Designing an antibody against a Microvirga aerilata protein

A tryptophan sits among acidic side chains on a helix of our target, the DUF6894 domain-containing protein from Microvirga aerilata. Nearby runs a strand that offers both hydrophobic side chains and backbone hydrogen bonds. The binder is an antibody Fv, numbered sequentially along each chain.

Target sequence: MPRYFFNVHIGSDVLGDPDGQDLRDPDQAWEVAKAMAQNLMQTKFEQPINWASSHIEVKDQADEIILEFPFLEAIQIDTQPH

Starting antibody: VH: EVQLVQSGAEVKKPGASVKVSCKASGYDFTDYNIYWVRQAPGQGLEWIGEIDPEDGGANFNEKFKSRATLTVDTSTSTAYLELSSLRSEDTAVYYCARRSPRPYWGQGTLVTVSS VL: DIQMTQSPSSLSASVGDRVTITCKASQNVRFRLAWFQQKPGKAPKGLIYSKTLLESGVPSRFSGSGSGTDFTLTISSLQPEDFATYYCQQLLSTAVTFGQGTKVEIK

Backbone model:
Amino acid sequence: MPRYFFNVHIGSDVLGDPDGQDLRDPDQAWEVAKAMAQNLMQTKFEQPINWASSHIEVKDQADEIILEFPFLEAIQIDTQPH
Amino acid sequence: EVQLVQSGAEVKKPGASVKVSCKASGYDFTDYNIYWVRQAPGQGLEWIGEIDPEDGGANFNEKFKSRATLTVDTSTSTAYLELSSLRSEDTAVYYCARRSPRPYWGQGTLVTVSS
Amino acid sequence: DIQMTQSPSSLSASVGDRVTITCKASQNVRFRLAWFQQKPGKAPKGLIYSKTLLESGVPSRFSGSGSGTDFTLTISSLQPEDFATYYCQQLLSTAVTFGQGTKVEIK
């Protein structure tokens, strides 16, 4: 399984991902990034976070950036819940 | 560096077949599917099909399903498109591409079908 | 299949103008959107992948934006070498599909 690395960029700060995750494909990596963003935005931090300028950078094993997930893209307007 | 290098231009008569090669380098060939696209003169881009190099499984645009064959040779990291029963409207530039977030395309192969 | 609708089909602009091209997908394509530039007689050249990421060697005047179904390619200051046709492409579904193209002409 390919390995992907999820680096969290909050302003100029970077929370690196030294271990990564083995995932099926980049689409699964997108869903993981979405879930990470949702979880982090619901987490209470001691300092206010500017999510509008923050993103999750996803890299593959070749150190190529395959996608960037802006935190605000994880804001989900639920139009059809069960 | 990821590269897809295609075979040279072909001139064919109606009713013949053509086989275009696409040699991949710079990555593990079995990690990504290869898809094929064509562009007729003055026209847009049209998907033909794709192949999984791991098991040779292929999916096709219905338009081409009866005439197109996709194969791979993993020992040479090469994908092939064969199009049979050629018609003049098959005149186009044929491209291979790696199915990945980052677009990697071959340089194109002009196939001309004329009497 | 996911239909890709590109607009406008053509435009004319002066050097230095800001140009925007839009692409709409018939369903959510997540990050699986790319933009290509094609000059007459040449193969398509990648500009933008994964919605917003610039290909190596692409000038910073090109940018991609959008999410879900609505996407935009922007050229912030049009240059004479930007005369070309631009295509969007989705890679989410098995059947890869393209916008109809936008021809950009320089006045």

All structures and binding changes here come from computation rather than laboratory measurement.

At the start, light-chain Arg30 rests on the target's Trp30 and forms a salt bridge with its Glu31. Light-chain Phe31 nestles against target Pro26, Trp30 and Leu67, while light-chain Arg32 pairs with target Asp27. Light-chain Tyr49, Ser50 and Leu53 follow the strand and the loop before it, and light-chain Lys51 pairs with target Glu73. Heavy-chain Pro101 lies against target Pro26 and Ile66, and heavy-chain Arg102 pairs with target Glu64. Each variant is made from, and compared with, the best design so far, the incumbent.

Does binding go down after changing light-chain serine 50 to aspartate and lysine 51 to asparagine? Yes, predicted binding falls sharply, and no reliable pose emerges. In CDR-L2, serine hydrogen-bonds to the backbone of target Ile66 and touches target Leu67, while lysine pairs with target Glu73. Adding negative charge and removing positive charge plausibly both suit this acidic site poorly.

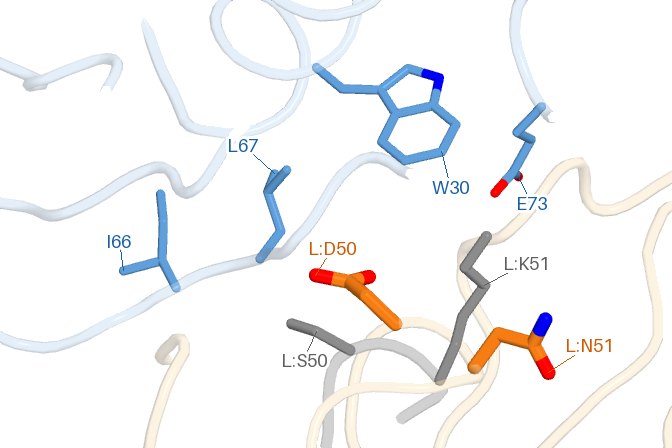
Light-chain serine 50 to aspartate and lysine 51 to asparagine, overlaid on the earlier pose, with old side chains gray, new ones orange, and target Trp30, Ile66, Leu67 and Glu73 blue. Here and below, any dashes link polar atoms that lie close in one sampled model; the text counts only contacts that most of the models share.

Should we expect light-chain serine 50 to aspartate and leucine 53 to serine to boost binding? No, expect a steep decline. The antibody cannot be placed with confidence. Serine probably covers little of target Ile65, Leu67 and Glu68, where the CDR-L2 leucine lies, and aspartate again brings charge to the strand. Either could be responsible.

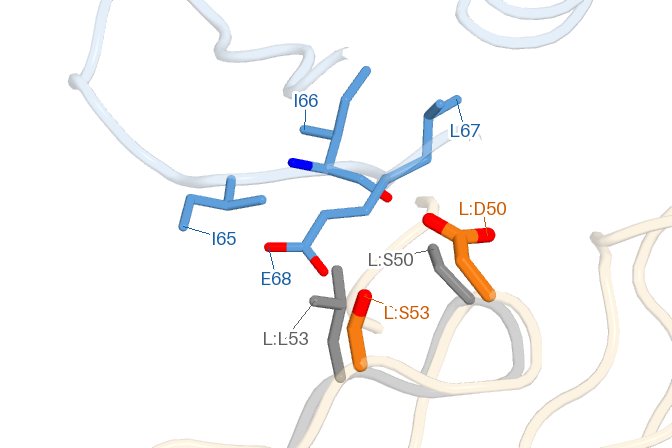
Light-chain leucine 53 to serine and serine 50 to aspartate, overlaid on the earlier pose beside target Ile65 through Glu68.

Would a variant taking heavy-chain proline 101 to threonine and light-chain leucine 92 to phenylalanine bind better or worse? Better, by prediction, and it becomes the incumbent. In CDR-H3, threonine keeps proline's contact with target Pro26, though here not with Ile66. In CDR-L3, leucine grazes target Asp27, while phenylalanine makes no lasting contact. These contacts do not explain the gain.

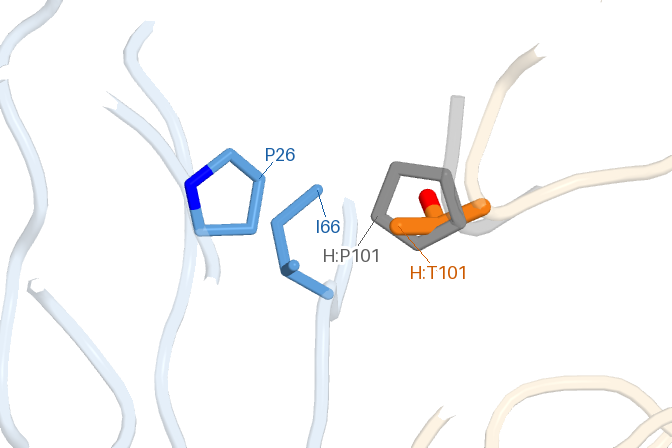
Heavy-chain proline 101 to threonine, with target Pro26 and Ile66.

How does light-chain leucine 53 to isoleucine, with serine 93 to aspartate, stack up against the incumbent? Roughly level in predicted binding, so neither is kept. Isoleucine covers target Ile65, Leu67 and Glu68 as leucine does, and position 93 in CDR-L3 has no stable contact either way. Light-chain Thr52 gains a hydrogen bond to target Glu68, without evident net benefit.

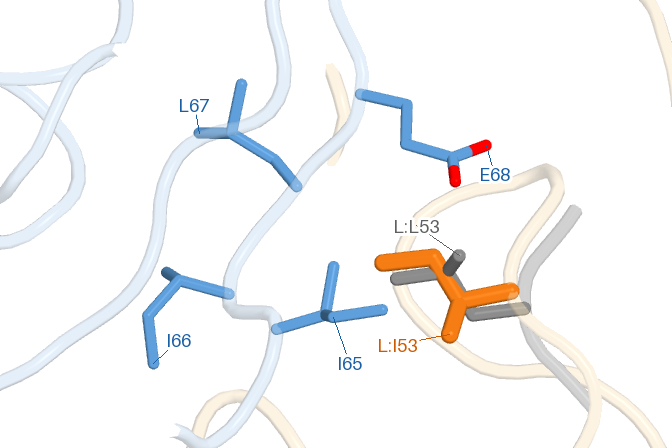
Light-chain leucine 53 to isoleucine, with target Ile65 through Glu68.

What is the verdict on heavy-chain arginine 102 to lysine with light-chain tyrosine 49 to phenylalanine? Unfavorable: weaker predicted binding. Lysine preserves the salt bridge to target Glu64. Phenylalanine, at a framework position, lacks tyrosine's hydroxyl and loses the hydrogen bond to the backbone of target Ile65, only brushing that residue and Ile66. That loss is a plausible cause, though lysine may contribute. New packing of light-chain Leu53 against target Ile66 does not compensate.

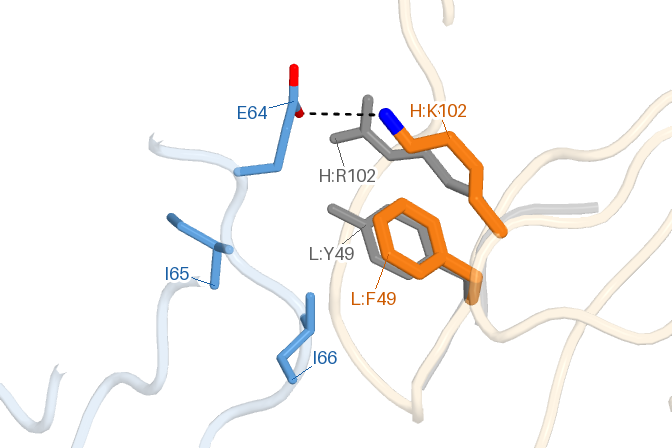
Light-chain tyrosine 49 to phenylalanine and heavy-chain arginine 102 to lysine, with target Glu64, Ile65 and Ile66.

Does binding drop after changing heavy-chain arginine 102 to isoleucine and light-chain arginine 32 to asparagine? Yes, the computed drop is large, and the pose is uncertain. The arginines, in CDR-H3 and CDR-L1, pair with target Glu64 and Asp27 respectively. Neutral replacements cannot form salt bridges, which likely accounts for the decline.

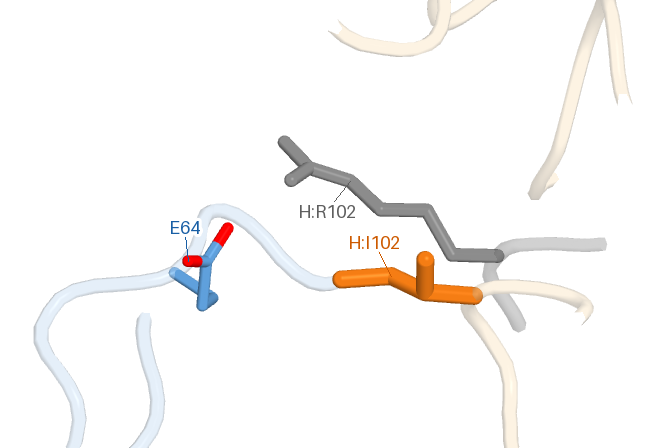
Heavy-chain arginine 102 to isoleucine, with target Glu64.

Should heavy-chain arginine 102 to threonine with light-chain threonine 52 to valine boost binding? No, expect a large decline, with no dependable pose. Light-chain Thr52, in CDR-L2, only grazes target Glu68, and valine is similar in size, so suspicion falls mainly on removing the charge that faces target Glu64.

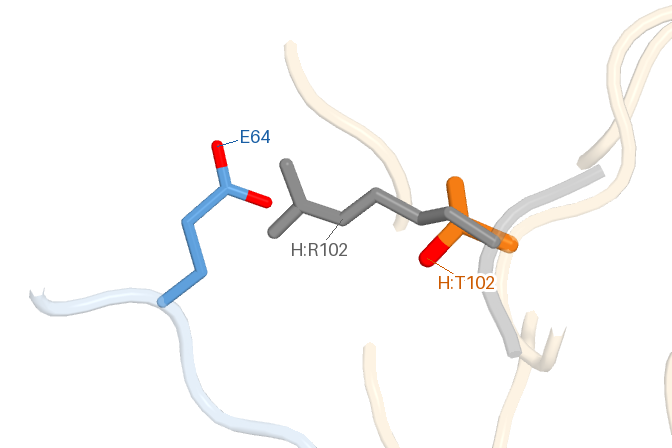
Heavy-chain arginine 102 to threonine, overlaid on the earlier pose beside target Glu64.

Would the variant taking light-chain asparagine 28 to glutamine and threonine 52 to phenylalanine bind the target better or worse than the incumbent? Better in the prediction, and both substitutions carry forward. Where threonine skims target Glu68, phenylalanine settles against target Pro70. Aromatic rings stack well on proline, so this may be the source of the gain. However, glutamine in CDR-L1 also makes a faint contact with target Ile77 that asparagine lacks, and the effects are not separated.

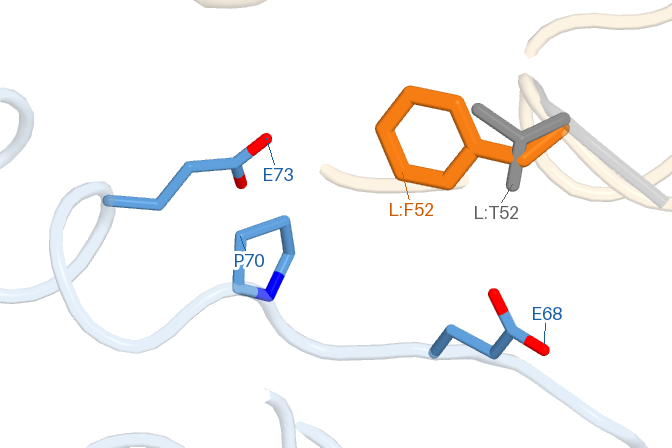
Light-chain threonine 52 to phenylalanine, with target Glu68, Pro70 and Glu73.

How does light-chain glutamine 28 to isoleucine, with serine 50 to valine, compare with the incumbent? Far behind in modelled binding, without a trustworthy pose. Glutamine has only a light touch on target Ile77 to lose. Serine lies close against target Ile66 and Leu67, where branched valine offers no hydroxyl and may crowd the strand.

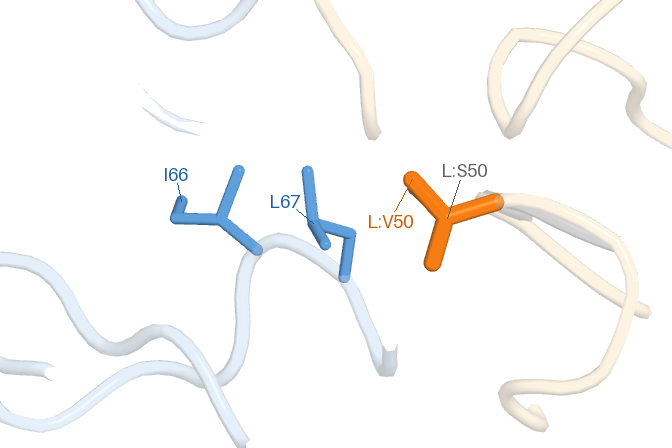
Light-chain serine 50 to valine, overlaid on the earlier pose beside target Ile66 and Leu67.

What is the verdict on heavy-chain arginine 102 to leucine with light-chain lysine 51 to asparagine? Unfavorable: much weaker predicted binding, and no clear placement. Target Glu64 and Glu73 are deprived of their positive partners, which again suggests that matching the target's charge matters.

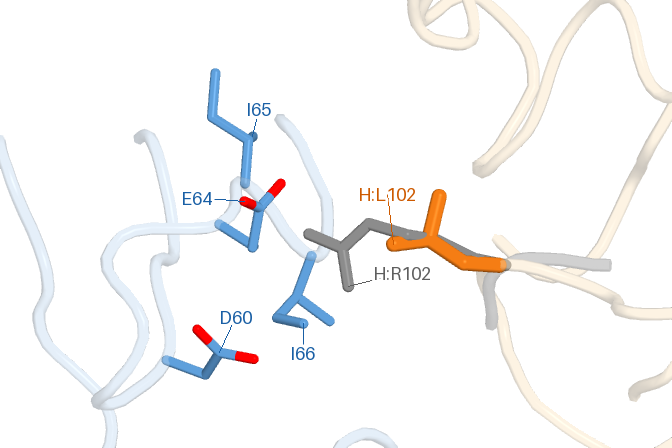
Heavy-chain arginine 102 to leucine, overlaid on the earlier pose beside target Asp60, Glu64, Ile65 and Ile66.

Does binding go down after changing light-chain leucine 53 to isoleucine and leucine 91 to threonine? No, it is predicted to rise, and this variant becomes the incumbent. Isoleucine retains leucine's packing against target Ile65, Leu67 and Glu68, while position 91 in CDR-L3 has no consistent contact before or after. The contacts leave the gain unexplained. Isoleucine earlier came out level with another partner in another background, so neither substitution earns sole credit.

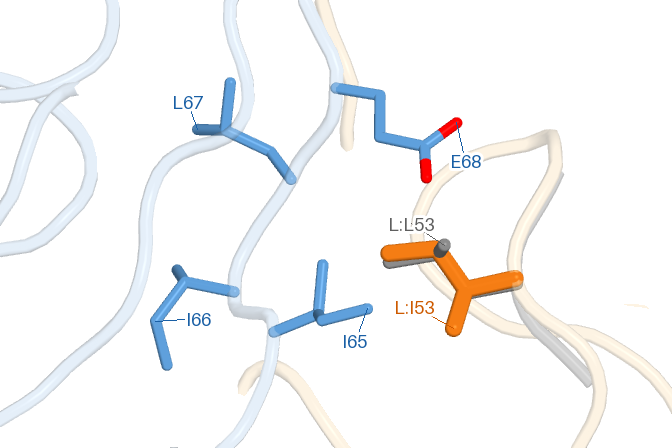
Light-chain leucine 53 to isoleucine, beside target Ile65, Ile66, Leu67 and Glu68.

Should we expect a boost from light-chain arginine 32 to lysine and tyrosine 49 to lysine? No, expect a sharp decline. Light-chain Lys32 still pairs with target Asp27, and light-chain Lys49 trades the backbone hydrogen bond at target Ile65 for a salt bridge to target Glu64. Heavy-chain Thr101 also loses a contact with target Ile66 that it makes in the incumbent. An extra charge pair apparently cannot replace a good fit.

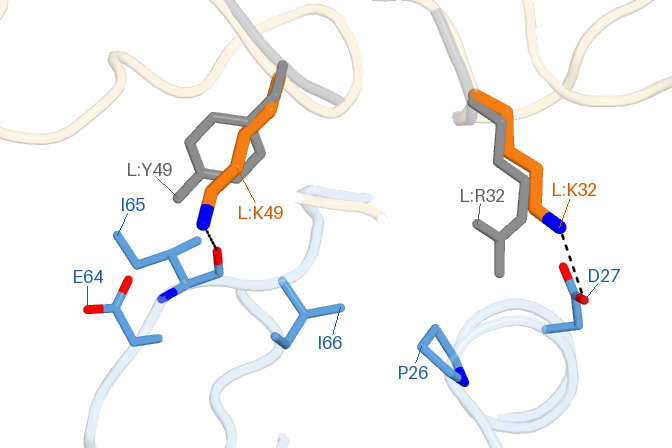
Light-chain tyrosine 49 to lysine and arginine 32 to lysine, with target Asp27, Glu64, Ile65 and Ile66.

Would a variant taking light-chain phenylalanine 31 to leucine and arginine 32 to lysine bind better or worse? Far worse, as computed, with no settled pose. Lysine can reach target Asp27, as just seen, although that does not prove it harmless. The CDR-L1 phenylalanine spans target Pro26, Trp30 and Leu67, and leucine may fill this space between helix and strand less well.

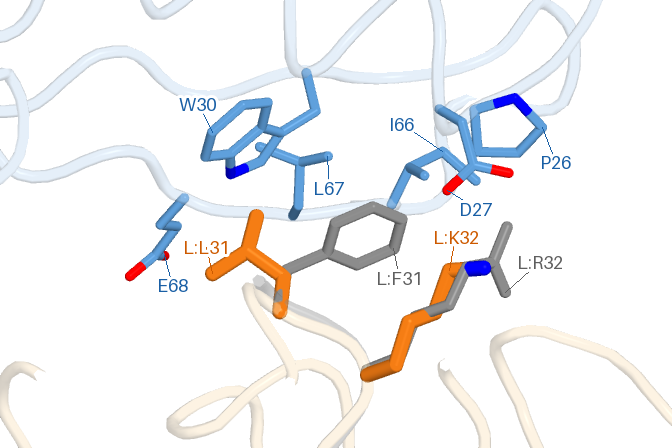
Light-chain phenylalanine 31 to leucine and arginine 32 to lysine, overlaid on the earlier pose beside target Pro26, Asp27, Trp30 and Leu67.

How does light-chain arginine 30 to isoleucine, with phenylalanine 31 to valine, stack up? Far behind the incumbent in predicted binding, and its placement is unreliable. Both original CDR-L1 residues lean on target Trp30, and arginine also pairs with target Glu31. The shorter, branched replacements are hydrophobic, but lack the charge and probably the reach.

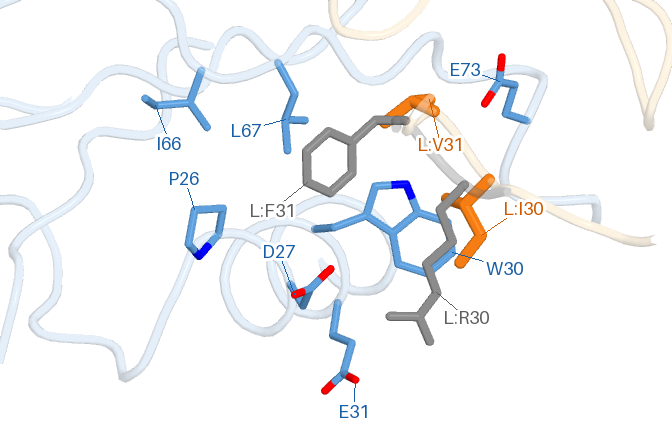
Light-chain phenylalanine 31 to valine and arginine 30 to isoleucine, overlaid on the earlier pose beside target Pro26, Trp30, Glu31 and Leu67.

What is the verdict on heavy-chain arginine 102 to threonine with light-chain isoleucine 53 to phenylalanine? Unfavorable: far weaker computed binding, with no convincing pose. Threonine cannot make the salt bridge to target Glu64. Phenylalanine might crowd target Ile65, Leu67 and Glu68, but the same threonine has already fared badly without it, so the ring's effect is unknown.

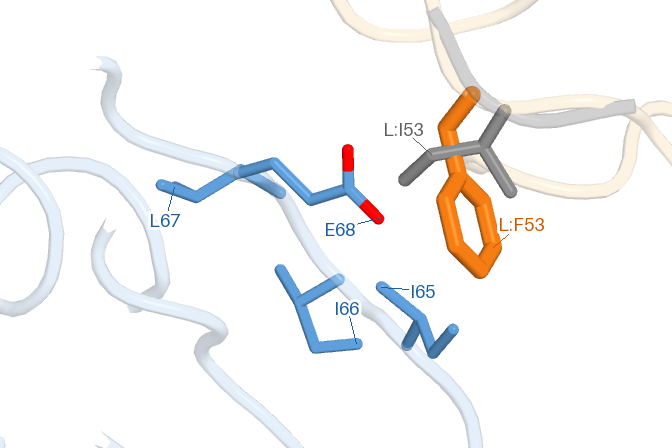
Light-chain isoleucine 53 to phenylalanine, overlaid on the earlier pose beside target Ile65 through Glu68.

Does binding fall after changing heavy-chain arginine 102 to histidine and light-chain serine 50 to glycine? Yes, the predicted fall is steep. Histidine, shorter and mostly neutral, hardly reaches target Glu64. Glycine keeps neither serine's hydrogen bond to target Ile66 nor its packing against target Leu67, suggesting that smallness alone is insufficient there.

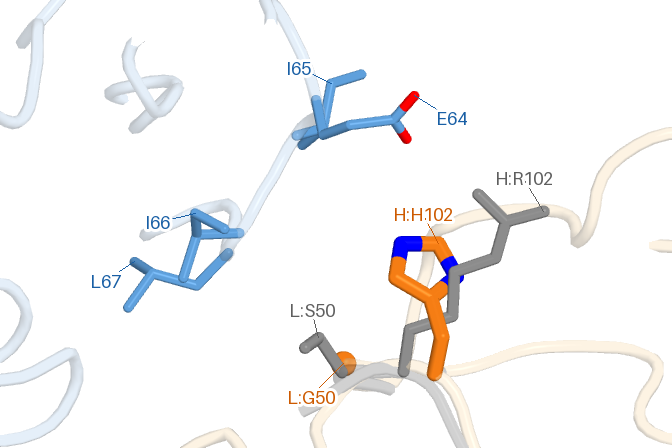
Light-chain serine 50 to glycine and heavy-chain arginine 102 to histidine, with target Glu64 through Leu67.

Should light-chain arginine 30 to aspartate and isoleucine 53 to tyrosine boost binding? No, expect a large decline. Without a reliable pose, we reason from the old contacts. Aspartate could repel target Glu31 and would cover less of target Trp30, while tyrosine may be too bulky for isoleucine's place along the strand.

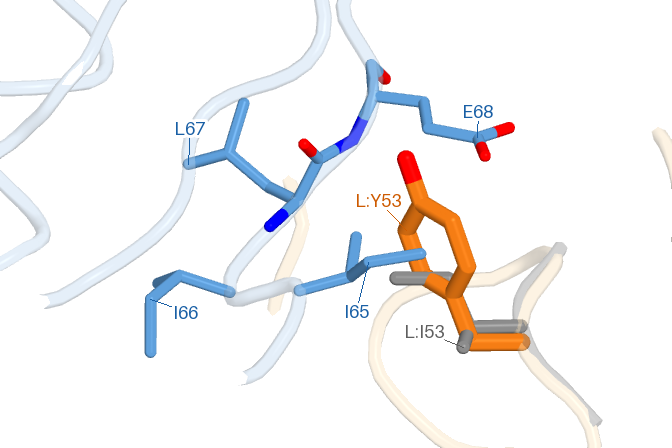
Light-chain isoleucine 53 to tyrosine, overlaid on the earlier pose beside target Ile65 through Glu68.

Would the variant taking light-chain arginine 32 to lysine and tyrosine 49 to tryptophan bind the target better or worse than the incumbent? Worse, by prediction. Lysine keeps the salt bridge to target Asp27, but tryptophan loses tyrosine's backbone hydrogen bond and merely skims target Ile65 and Ile66. The decline is milder than in the otherwise identical variant with light-chain Lys49, so a ring seems better tolerated there than a positive charge.

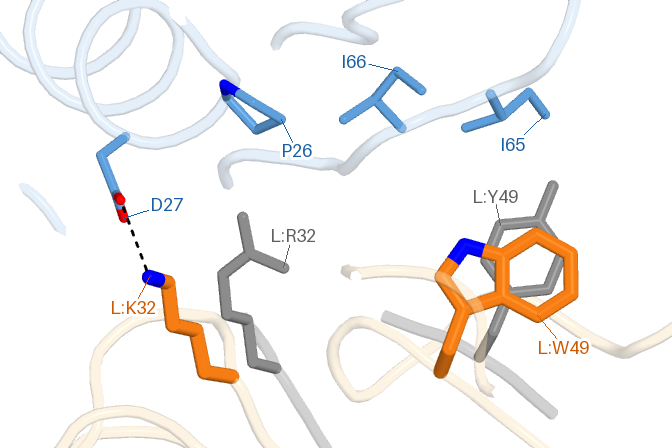
Light-chain tyrosine 49 to tryptophan and arginine 32 to lysine, with target Pro26, Asp27, Ile65 and Ile66.

The best design overall carries heavy-chain Thr101 and light-chain Gln28, Phe52, Ile53, Thr91 and Phe92. It is predicted to bind far better than the start, with a confidently modelled interface.

Final antibody: VH: EVQLVQSGAEVKKPGASVKVSCKASGYDFTDYNIYWVRQAPGQGLEWIGEIDPEDGGANFNEKFKSRATLTVDTSTSTAYLELSSLRSEDTAVYYCARRSTRPYWGQGTLVTVSS VL: DIQMTQSPSSLSASVGDRVTITCKASQQVRFRLAWFQQKPGKAPKGLIYSKFILESGVPSRFSGSGSGTDFTLTISSLQPEDFATYYCQQTFSTAVTFGQGTKVEIK

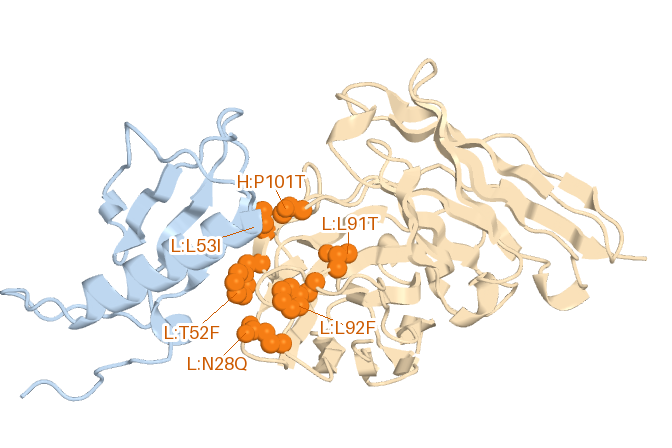
The whole final complex, with the target pale blue, the antibody pale orange and side chains that differ from the start as orange spheres.

For this target, the predictions favor positive side chains opposite the acids: light-chain Arg30, Arg32 and Lys51 facing target Glu31, Asp27 and Glu73, and heavy-chain Arg102 facing target Glu64. They favor hydroxyl-bearing light-chain Tyr49 and Ser50 for hydrogen bonds to the backbone of target Ile65 and Ile66. For packing, they favor aromatic light-chain Phe31 against target Pro26, Trp30 and Leu67, light-chain Phe52 on target Pro70, an aliphatic side chain at light-chain position 53 along the strand, and compact heavy-chain Thr101 by target Ile66.

Because the substitutions come in pairs, each single-position preference is an inference. Taken together, the predictions argue against neutralizing or reversing the positive charges, shrinking light-chain Phe31, or replacing light-chain Tyr49 or Ser50, even with close chemical relatives.